# Fitting an antibody Fv to a YueH-like protein

This site on a YueH-like protein from Bacillaceae posed a problem of mixed chemistry. Its largely helical surface set leucines and alanines among arginines, glutamates and other polar residues, so a binder had to cover nonpolar atoms while accommodating groups that prefer water.

Target sequence: MKTRKSVVDGHELKIFLHENKKEELVLIAIPELEWSYALTYEEISNDFALLTESRMKERGIDSHEAAGFALRLLQWIREM

Starting Fv: VH: EVTLKESGPALVKPTQTLTLTCTFSGFSLNDVAVYVGWIRQPPGKALEWLANILSTDVKYYNPSLKNRLTISKDTSKNQVVLTMTNMDPVDTATYYCARGYKLDFDVWGQGTMVTVSS VL: DIQMTQSPSSLSASVGDRVTITCLASEDIYDELAWYQQKPGKAPKLLIYAADKLQSGVPSRFSGSGSGTDYTLTISSLQPEDFATYYCQQSDPTKATFGGGTKVEIK

Structure prediction before any mutation:
């Protein structure tokens, strides 16, 4: 399991990432947003950025900051 | 093979509007991990980021230039367009477009030199 | 806005030398830092991403390190093709700030 930190729209976030290679899933949890996903590898390539942006906007994060953060999450998944 | 190429005028007069087109191939701007950015470099000086446009049409601009810049895309033509208003001799630079992949510019165009003079 | 300060602005070195270039961010950037190489008349080339990850096709003599606000690019044994200008950048698509550059010259 990997842990990352980021500041997004003035919010300091702690992000937990876990890859289950057997089930081809990535689990992402962001406690400060009361939010977690389990995403298939296919979902990561297709829907992830829009889902991330939508969830962050529901928590009051500026949409432009949320879009940038979605790219950061994709980079962290690439690092796994 | 991923490629990008900048096109536009080599010479612009002060106060005119500069329009640059980035034509790319080997990737789709429908991929959520991919974006296109513009960076300039005055002769002998450092790189300066100008703008990014994401596949979702979200746009980011250098705050010091944001009132002068507009970025847009035409996904069907594999093109990104940058417009910069009220050109001044200090804007003389080589202008690059580049593919962003997640956080970083991993493929760059060759650049196009734009000179701003009377 | 985050400011990226590179040092030195230039250096002279010989083939085989170990070269170290420093990049200082005005605030914590959480390892979101890239290094680019630029040769005269050419576009920049990505070398290092995420502070310490080597881009595909980049020779292993290049390495990145650091955390927080202080980051370093190291060339372990300088080669003739490494004489170039090097730029750091905050890896943030919303505000992609570059450092001022470090020119590495032949002694």
């Amino acid at each position: 399991m990997k842990t990352r930190k980021s500041v997004v729209d003035g919010h300091e976030l702690k992000i937990f990432l876990h890859e289950n290679k057997k089930e081809e899933l990535v689990l992402i949890a962001i406690p400060e947003l009361e939010w977690s996903y389990a995403l298939t590898y296919e979902e990561i390539s297709n829907d992830f950025a829009l889902l991330t942006e939508s969830r962050m906007k529901e928590r009051g994060i500026d949409s432009h900051e949320a879009a940038g953060f979605a790219l950061r999450l994709l980079q962290w998944i690439r690092e796994m | 093979e991923v490629t990008l190429k900048e096109s536009g005028p080599a010479l612009v007069k002060p106060t005119q509007t500069l329009t640059l087109t980035c034509t790319f191939s080997g990737f789709s701007l429908n991929d959520v991990a991919v974006y296109v950015g513009w960076i300039r470099q005055p002769p002998g000086k450092a790189l300066e980021w100008l703008a990014n446009i994401l596949s979702t049409d979200v746009k980011y601009y250098n705050p010091s230039l944001k009132n002068r810049l507009t970025i847009s895309k035409d996904t069907s033509k594999n093109q990104v367009v940058l417009t910069m208003t009220n050109m001044d001799p200090v804007d003389t630079a080589t202008y690059y477009c580049a593919r962003g992949y997640k956080l970083d510019f991993d493929v760059w165009g060759q650049g196009t030199m734009v000179t701003v003079s009377s | 806005d985050i400011q990226m300060t590179q040092s030195p602005s230039s250096l002279s070195a010989s083939v085989g030398d170990r070269v170290t270039i420093t990049c200082l961010a005005s605030e914590d950037i959480y390892d979101e830092l890239a290094w680019y190489q630029q040769k005269p008349g050419k576009a920049p080339k990505l070398l290092i991403y995420a502070a310490d990850k080597l881009q595909s096709g980049v020779p292993s003599r290049f390495s990145g390190s650091g955390s927080g606000t202080d980051y370093t690019l190291t060339i372990s044994s300088l080669q003739p093709e490494d004489f170039a200008t090097y730029y750091c950048q905050q890896s943030d698509p919303t505000k992609a700030t570059f450092g001022g550059g470090t020119k590495v010259e032949i002694k």

HC and LC mark the binder's heavy and light chains, and residues without a prefix belong to the target. Numbering runs sequentially along each chain, following no antibody scheme. All structures were predicted, and every outcome was computed from them rather than measured. Each round began from the best design so far, called the parent sequence.

## Round 1: HC Tyr35Ile

In CDR-H1, HC Tyr35 rested against Leu71. With isoleucine there, the design underperformed severely in silico, and no reliable binding arrangement emerged. The shorter, branched side chain probably could not replace the ring's broad packing surface.

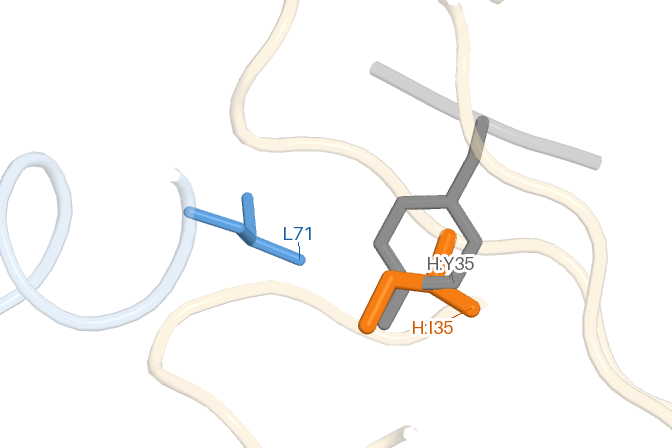
HC Tyr35Ile is shown near Leu71, with the old side chain gray, the new one orange and target residues blue. Here and below, any dashes link polar atoms that lie close in one sampled model; a bond that most other predictions lack is treated as absent in the text.

## Round 2: LC Tyr49Phe

This mutation removed the hydroxyl from a framework tyrosine lying against Arg78. The variant roughly matched the parent sequence in silico and was not kept. Phenylalanine touched Gln75 as well as Arg78, suggesting that the ring alone sufficed.

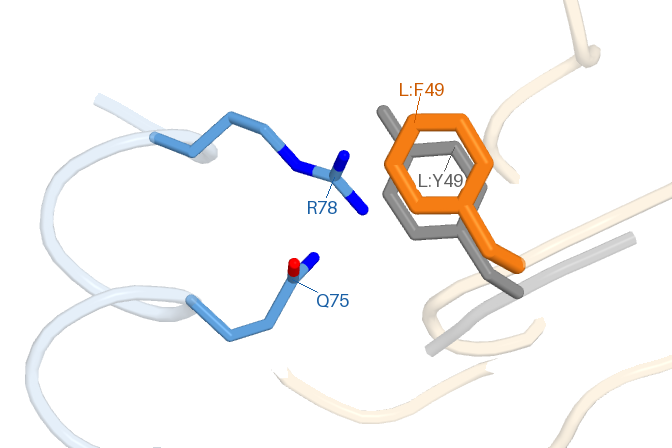
LC Tyr49Phe is shown with Gln75 and Arg78.

## Round 3: HC Leu103Trp

HC Leu103 in CDR-H3 nestled among Leu71, Arg72 and Gln75. Its tryptophan replacement underperformed by a wide margin in silico. The Fv could not be placed with confidence, perhaps because the indole was too bulky for that space.

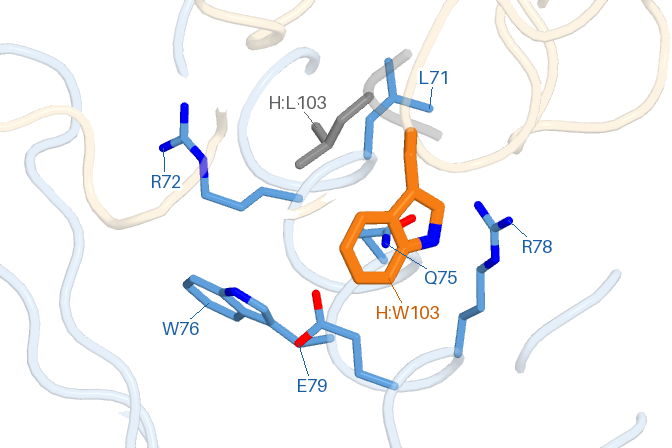
HC Leu103Trp is overlaid on the parent's pose with Leu71, Arg72, Gln75, Trp76, Arg78 and Glu79.

## Round 4: HC Leu54Tyr and HC Val58Ala

Two CDR-H2 residues changed: HC Leu54, which met Leu71, and HC Val58, which met His64 and Ala67. In silico, the pair greatly underperformed and gave no dependable complex. Crowding at the first position or lost packing at the second could have been responsible.

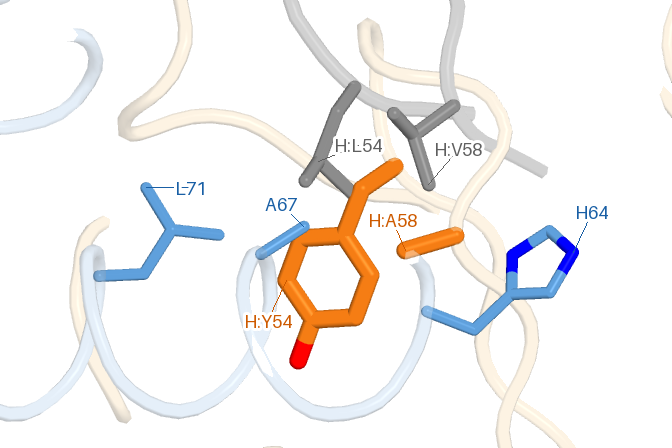
HC Leu54Tyr and HC Val58Ala appear with His64, Ala67 and Leu71.

## Round 5: HC Leu103Phe

Phenylalanine replaced the leucine that contacted Leu71, Arg72 and Gln75. This variant underperformed sharply in silico, and its placement was uncertain. Together with the tryptophan result, this suggested that the space suited a compact aliphatic group better than a rigid ring.

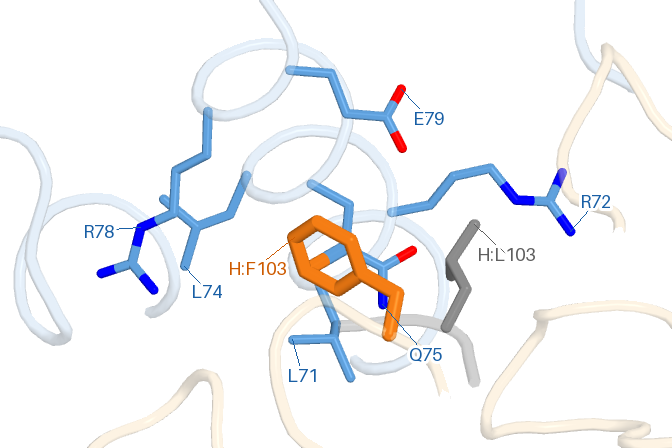
HC Leu103Phe appears with Leu71, Arg72, Leu74, Gln75, Arg78 and Glu79.

## Round 6: HC Val58Ile

HC Val58, lying against His64 and Ala67, was enlarged by one carbon. The variant outperformed the starting design in silico and became the parent sequence. Isoleucine kept the same partners and probably filled the space beside them more completely.

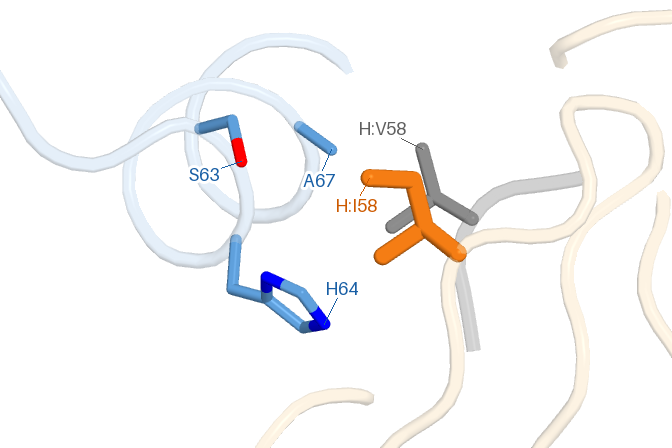
HC Val58Ile is drawn beside Ser63, His64 and Ala67.

## Round 7: HC Asp104Asn

HC Asp104 in CDR-H3 had no persistent contact with the target. With its carboxylate changed to an amide, the design underperformed heavily in silico.

Asparagine made no lasting contact either, but other residues shifted. HC Tyr101 lost Arg78, and HC Lys102 drew away from Leu74 and the charge of Arg78. Meanwhile, LC Lys53 reached Glu79 and LC Lys95 approached the similarly charged Arg72. The aspartate may have helped indirectly by organizing the loop.

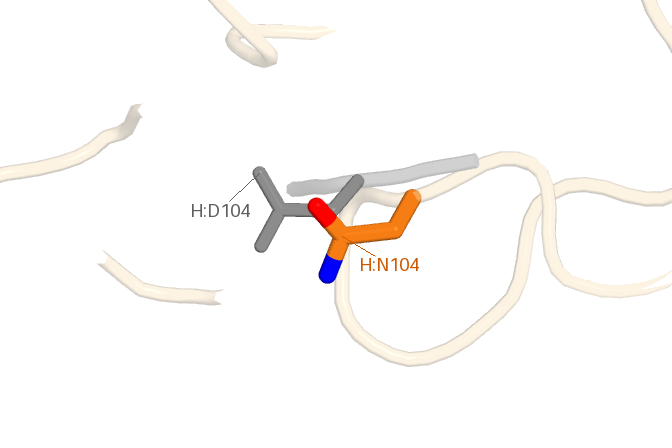
HC Asp104Asn is shown with no target residue near enough to draw.

## Round 8: HC Ala33Val

HC Ala33 in CDR-H1 only grazed Asn46, Leu71 and Leu74. Valine underperformed it in silico, despite settling against Leu74. That contact did not explain the loss, although a branched side chain might have strained the loop.

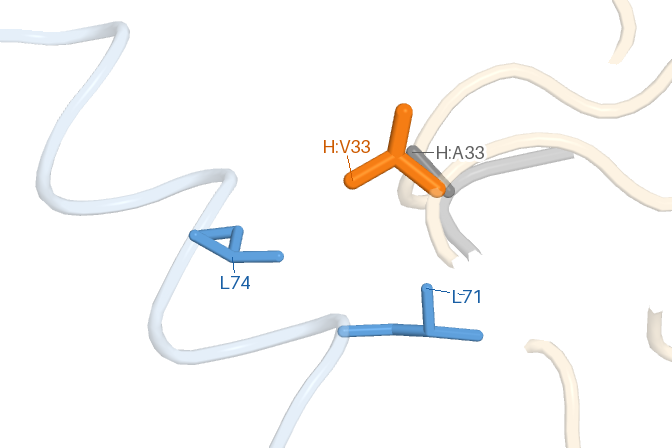
HC Ala33Val is shown with Leu71 and Leu74.

## Round 9: HC Lys102Leu

In CDR-H3, HC Lys102 lay along Leu74, Gln75 and Arg78, with its positive charge near the arginine's. Leucine outperformed it in silico and was carried forward. All three contacts remained, so the likely benefit was nonpolar packing without charge repulsion.

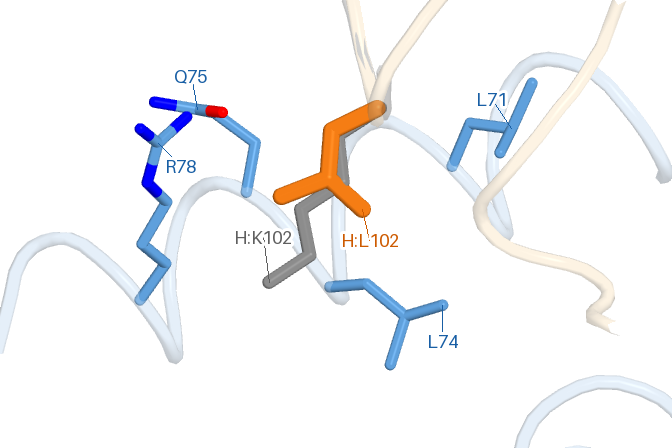
HC Lys102Leu appears with Leu71, Leu74, Gln75 and Arg78.

## Round 10: HC Val32Thr and HC Leu103Asp

HC Val32 in CDR-H1 touched Asn46 and Ala49 and shared a backbone hydrogen bond with Asn46, while HC Leu103 covered Leu71, Arg72 and Gln75. The double mutant greatly underperformed the parent sequence in silico.

Threonine kept the Asn46 interactions but traded Ala49 for Leu50, and aspartate retained only Gln75. LC Glu32 exchanged its hydrogen bond to Trp76 for a salt bridge with Arg72. Uncovering Leu71 was a plausible cost, though neither mutation was tested alone.

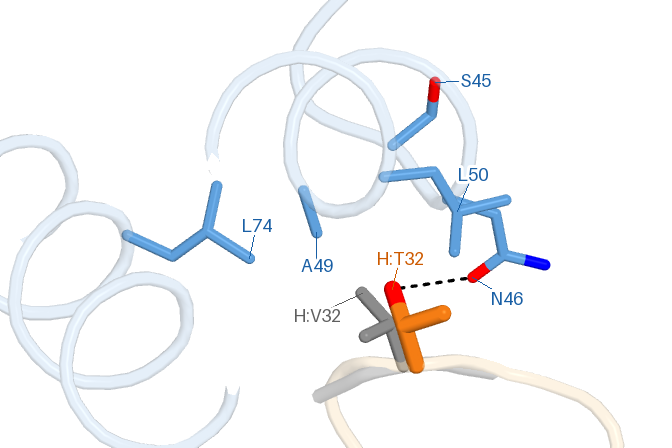
HC Val32Thr is drawn with Ser45, Asn46, Ala49, Leu50 and Leu74.

## Round 11: HC Asp31Asn

This mutation neutralized a CDR-H1 aspartate that brushed Asn46. Performance in silico was essentially unchanged, and the parent sequence stood. Asparagine made the same marginal contact, suggesting that charge mattered little here.

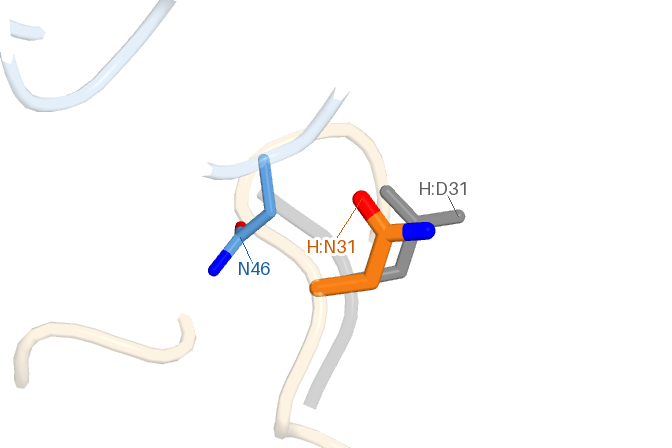
HC Asp31Asn is shown beside Asn46.

## Round 12: HC Tyr60Lys and HC Leu103Gln

HC Tyr60 in CDR-H2 leaned on His64 and hydrogen-bonded to the backbone of His64 and Gly68. HC Leu103 still met Leu71, Arg72 and Gln75. With both replaced, the design underperformed severely in silico.

Lysine touched His64 without those hydrogen bonds, and glutamine kept Arg72 and Gln75 but lost Leu71. LC Glu32 again switched from Trp76 to Arg72. Either mutation, or both, could have caused the decline.

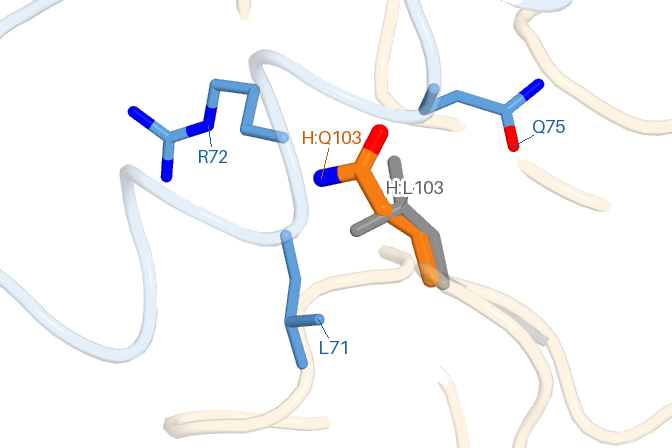
HC Leu103Gln appears with Leu71, Arg72 and Gln75.

## Round 13: HC Asp31Asn and LC Tyr30Gln

Both original residues made only glancing contacts, HC Asp31 with Asn46 and LC Tyr30, in CDR-L1, with Lys5. The double mutant outperformed the parent sequence in silico and replaced it.

Asparagine still only brushed Asn46, whereas glutamine lay against the strand residues Arg4 and Lys5 and hydrogen-bonded to the Lys5 backbone. HC Val32 also gained Leu50. Because HC Asp31Asn alone had been neutral, the gain probably came from glutamine, whose flexible amide suits backbone polar groups.

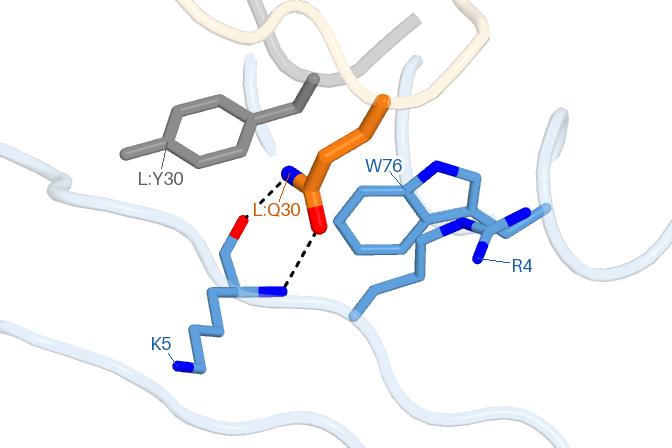
LC Tyr30Gln is drawn with Arg4, Lys5 and Trp76.

## Round 14: HC Leu102Asn

A small amide replaced the leucine spanning Leu74, Gln75 and Arg78. The result underperformed in silico. Asparagine kept the first two partners and added a hydrogen bond to Gln75, but lost Arg78. The new bond apparently did not repay the lost nonpolar packing.

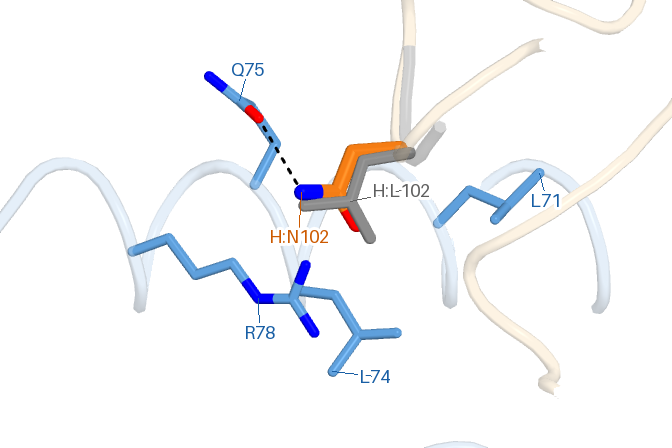
HC Leu102Asn is shown with Leu71, Leu74, Gln75 and Arg78.

## Round 15: HC Tyr60Gly and LC Tyr49Phe

HC Tyr60 engaged His64 and Gly68, while LC Tyr49 rested on Arg78. In silico, the design carrying both replacements underperformed by a large margin.

Phenylalanine retained Arg78, but glycine held no stable contact. HC Leu103 lost Leu71 and HC Val32 lost Ala49, although LC Lys53 gained Glu79 and LC Pro93 gained Gly68. Since LC Tyr49Phe had been neutral in an earlier parent sequence, removing the HC tyrosine was the likelier cause.

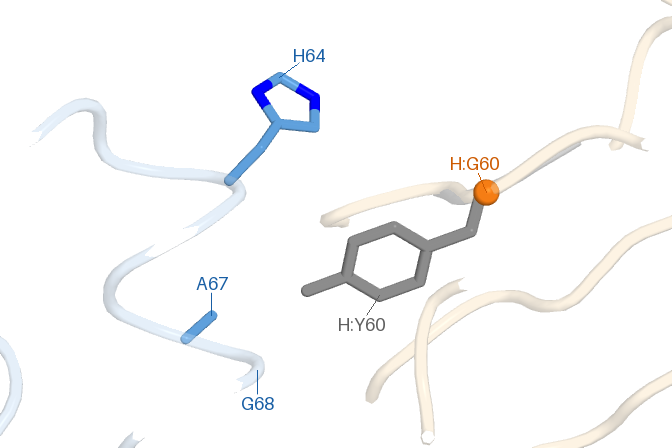
HC Tyr60Gly appears with His64, Ala67 and Gly68.

## Round 16: HC Leu102Lys and LC Pro93Met

HC Leu102 contacted Leu74, Gln75 and Arg78, and LC Pro93 in CDR-L3 touched Leu71. The double mutant underperformed heavily in silico.

Lysine lost Gln75 and returned a positive charge to the vicinity of Arg78, while methionine reached both Gly68 and Leu71. Renewed repulsion probably contributed, as round 9 implied. Losing proline's rigidity may have added to the cost, but that effect was not isolated.

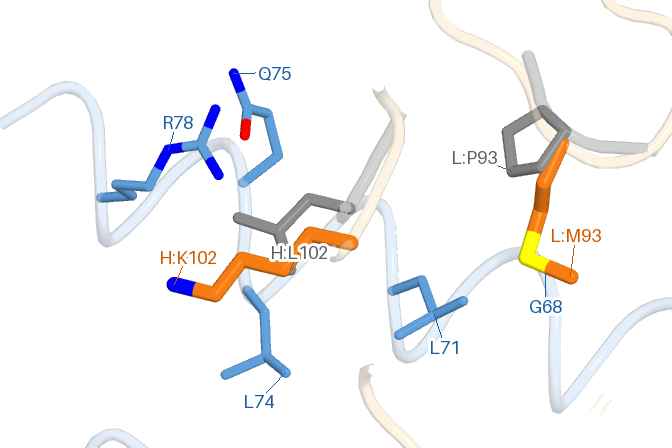
HC Leu102Lys and LC Pro93Met are drawn with Gly68, Leu71, Leu74, Gln75 and Arg78.

## Round 17: LC Ser91Thr

LC Ser91 in CDR-L3 skimmed Arg72. The threonine variant performed on a par with the parent sequence in silico and was not adopted. Threonine had no consistent partner, although salt bridges appeared from LC Asp31 to Arg4 and from LC Glu32 to Arg72. The cost of stripping water from those charges may have offset their attraction.

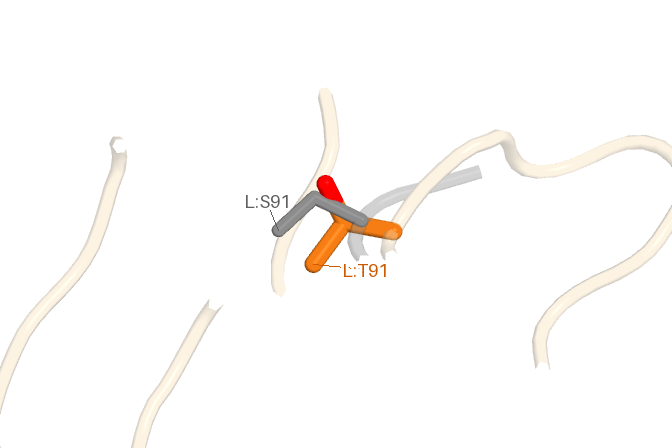
LC Ser91Thr is shown with no target residue within drawing range.

## What the predictions favored

The best design emerged in round 13 and carried HC Asp31Asn, HC Val58Ile, HC Lys102Leu and LC Tyr30Gln. It far outperformed the starting Fv in silico, and its interface was predicted with confidence.

Final Fv: VH: EVTLKESGPALVKPTQTLTLTCTFSGFSLNNVAVYVGWIRQPPGKALEWLANILSTDIKYYNPSLKNRLTISKDTSKNQVVLTMTNMDPVDTATYYCARGYLLDFDVWGQGTMVTVSS VL: DIQMTQSPSSLSASVGDRVTITCLASEDIQDELAWYQQKPGKAPKLLIYAADKLQSGVPSRFSGSGSGTDYTLTISSLQPEDFATYYCQQSDPTKATFGGGTKVEIK

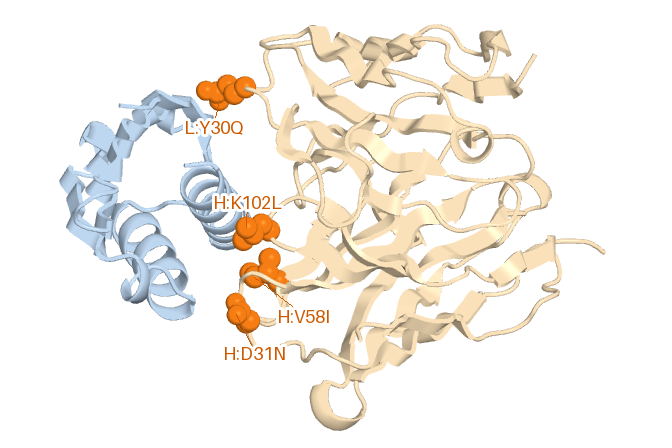
The final complex is shown with the target pale blue, the binder pale orange and the mutated side chains as orange spheres.

The predictions favored a close-fitting nonpolar cover over Leu71, supplied by HC Tyr35, HC Leu54, HC Leu103 and LC Pro93. Aliphatic residues suited its flanks, with HC Ile58 against His64 and Ala67, and HC Leu102 against Leu74, Gln75 and Arg78. Favored polar contacts reached the target backbone through HC Tyr60 and LC Gln30. The LC Asp92 salt bridge to Arg72 was present in both starting and final models but went untested.

The models disfavored aromatic rings at HC 103, lysine or asparagine at HC 102, isoleucine at HC 35 and valine at HC 33. Polar residues at HC 103 and replacements of HC Tyr60 also fared poorly, though these were tried only in double mutants. Finally, the predictions favored keeping HC Asp104, even though it made no steady contact with the target.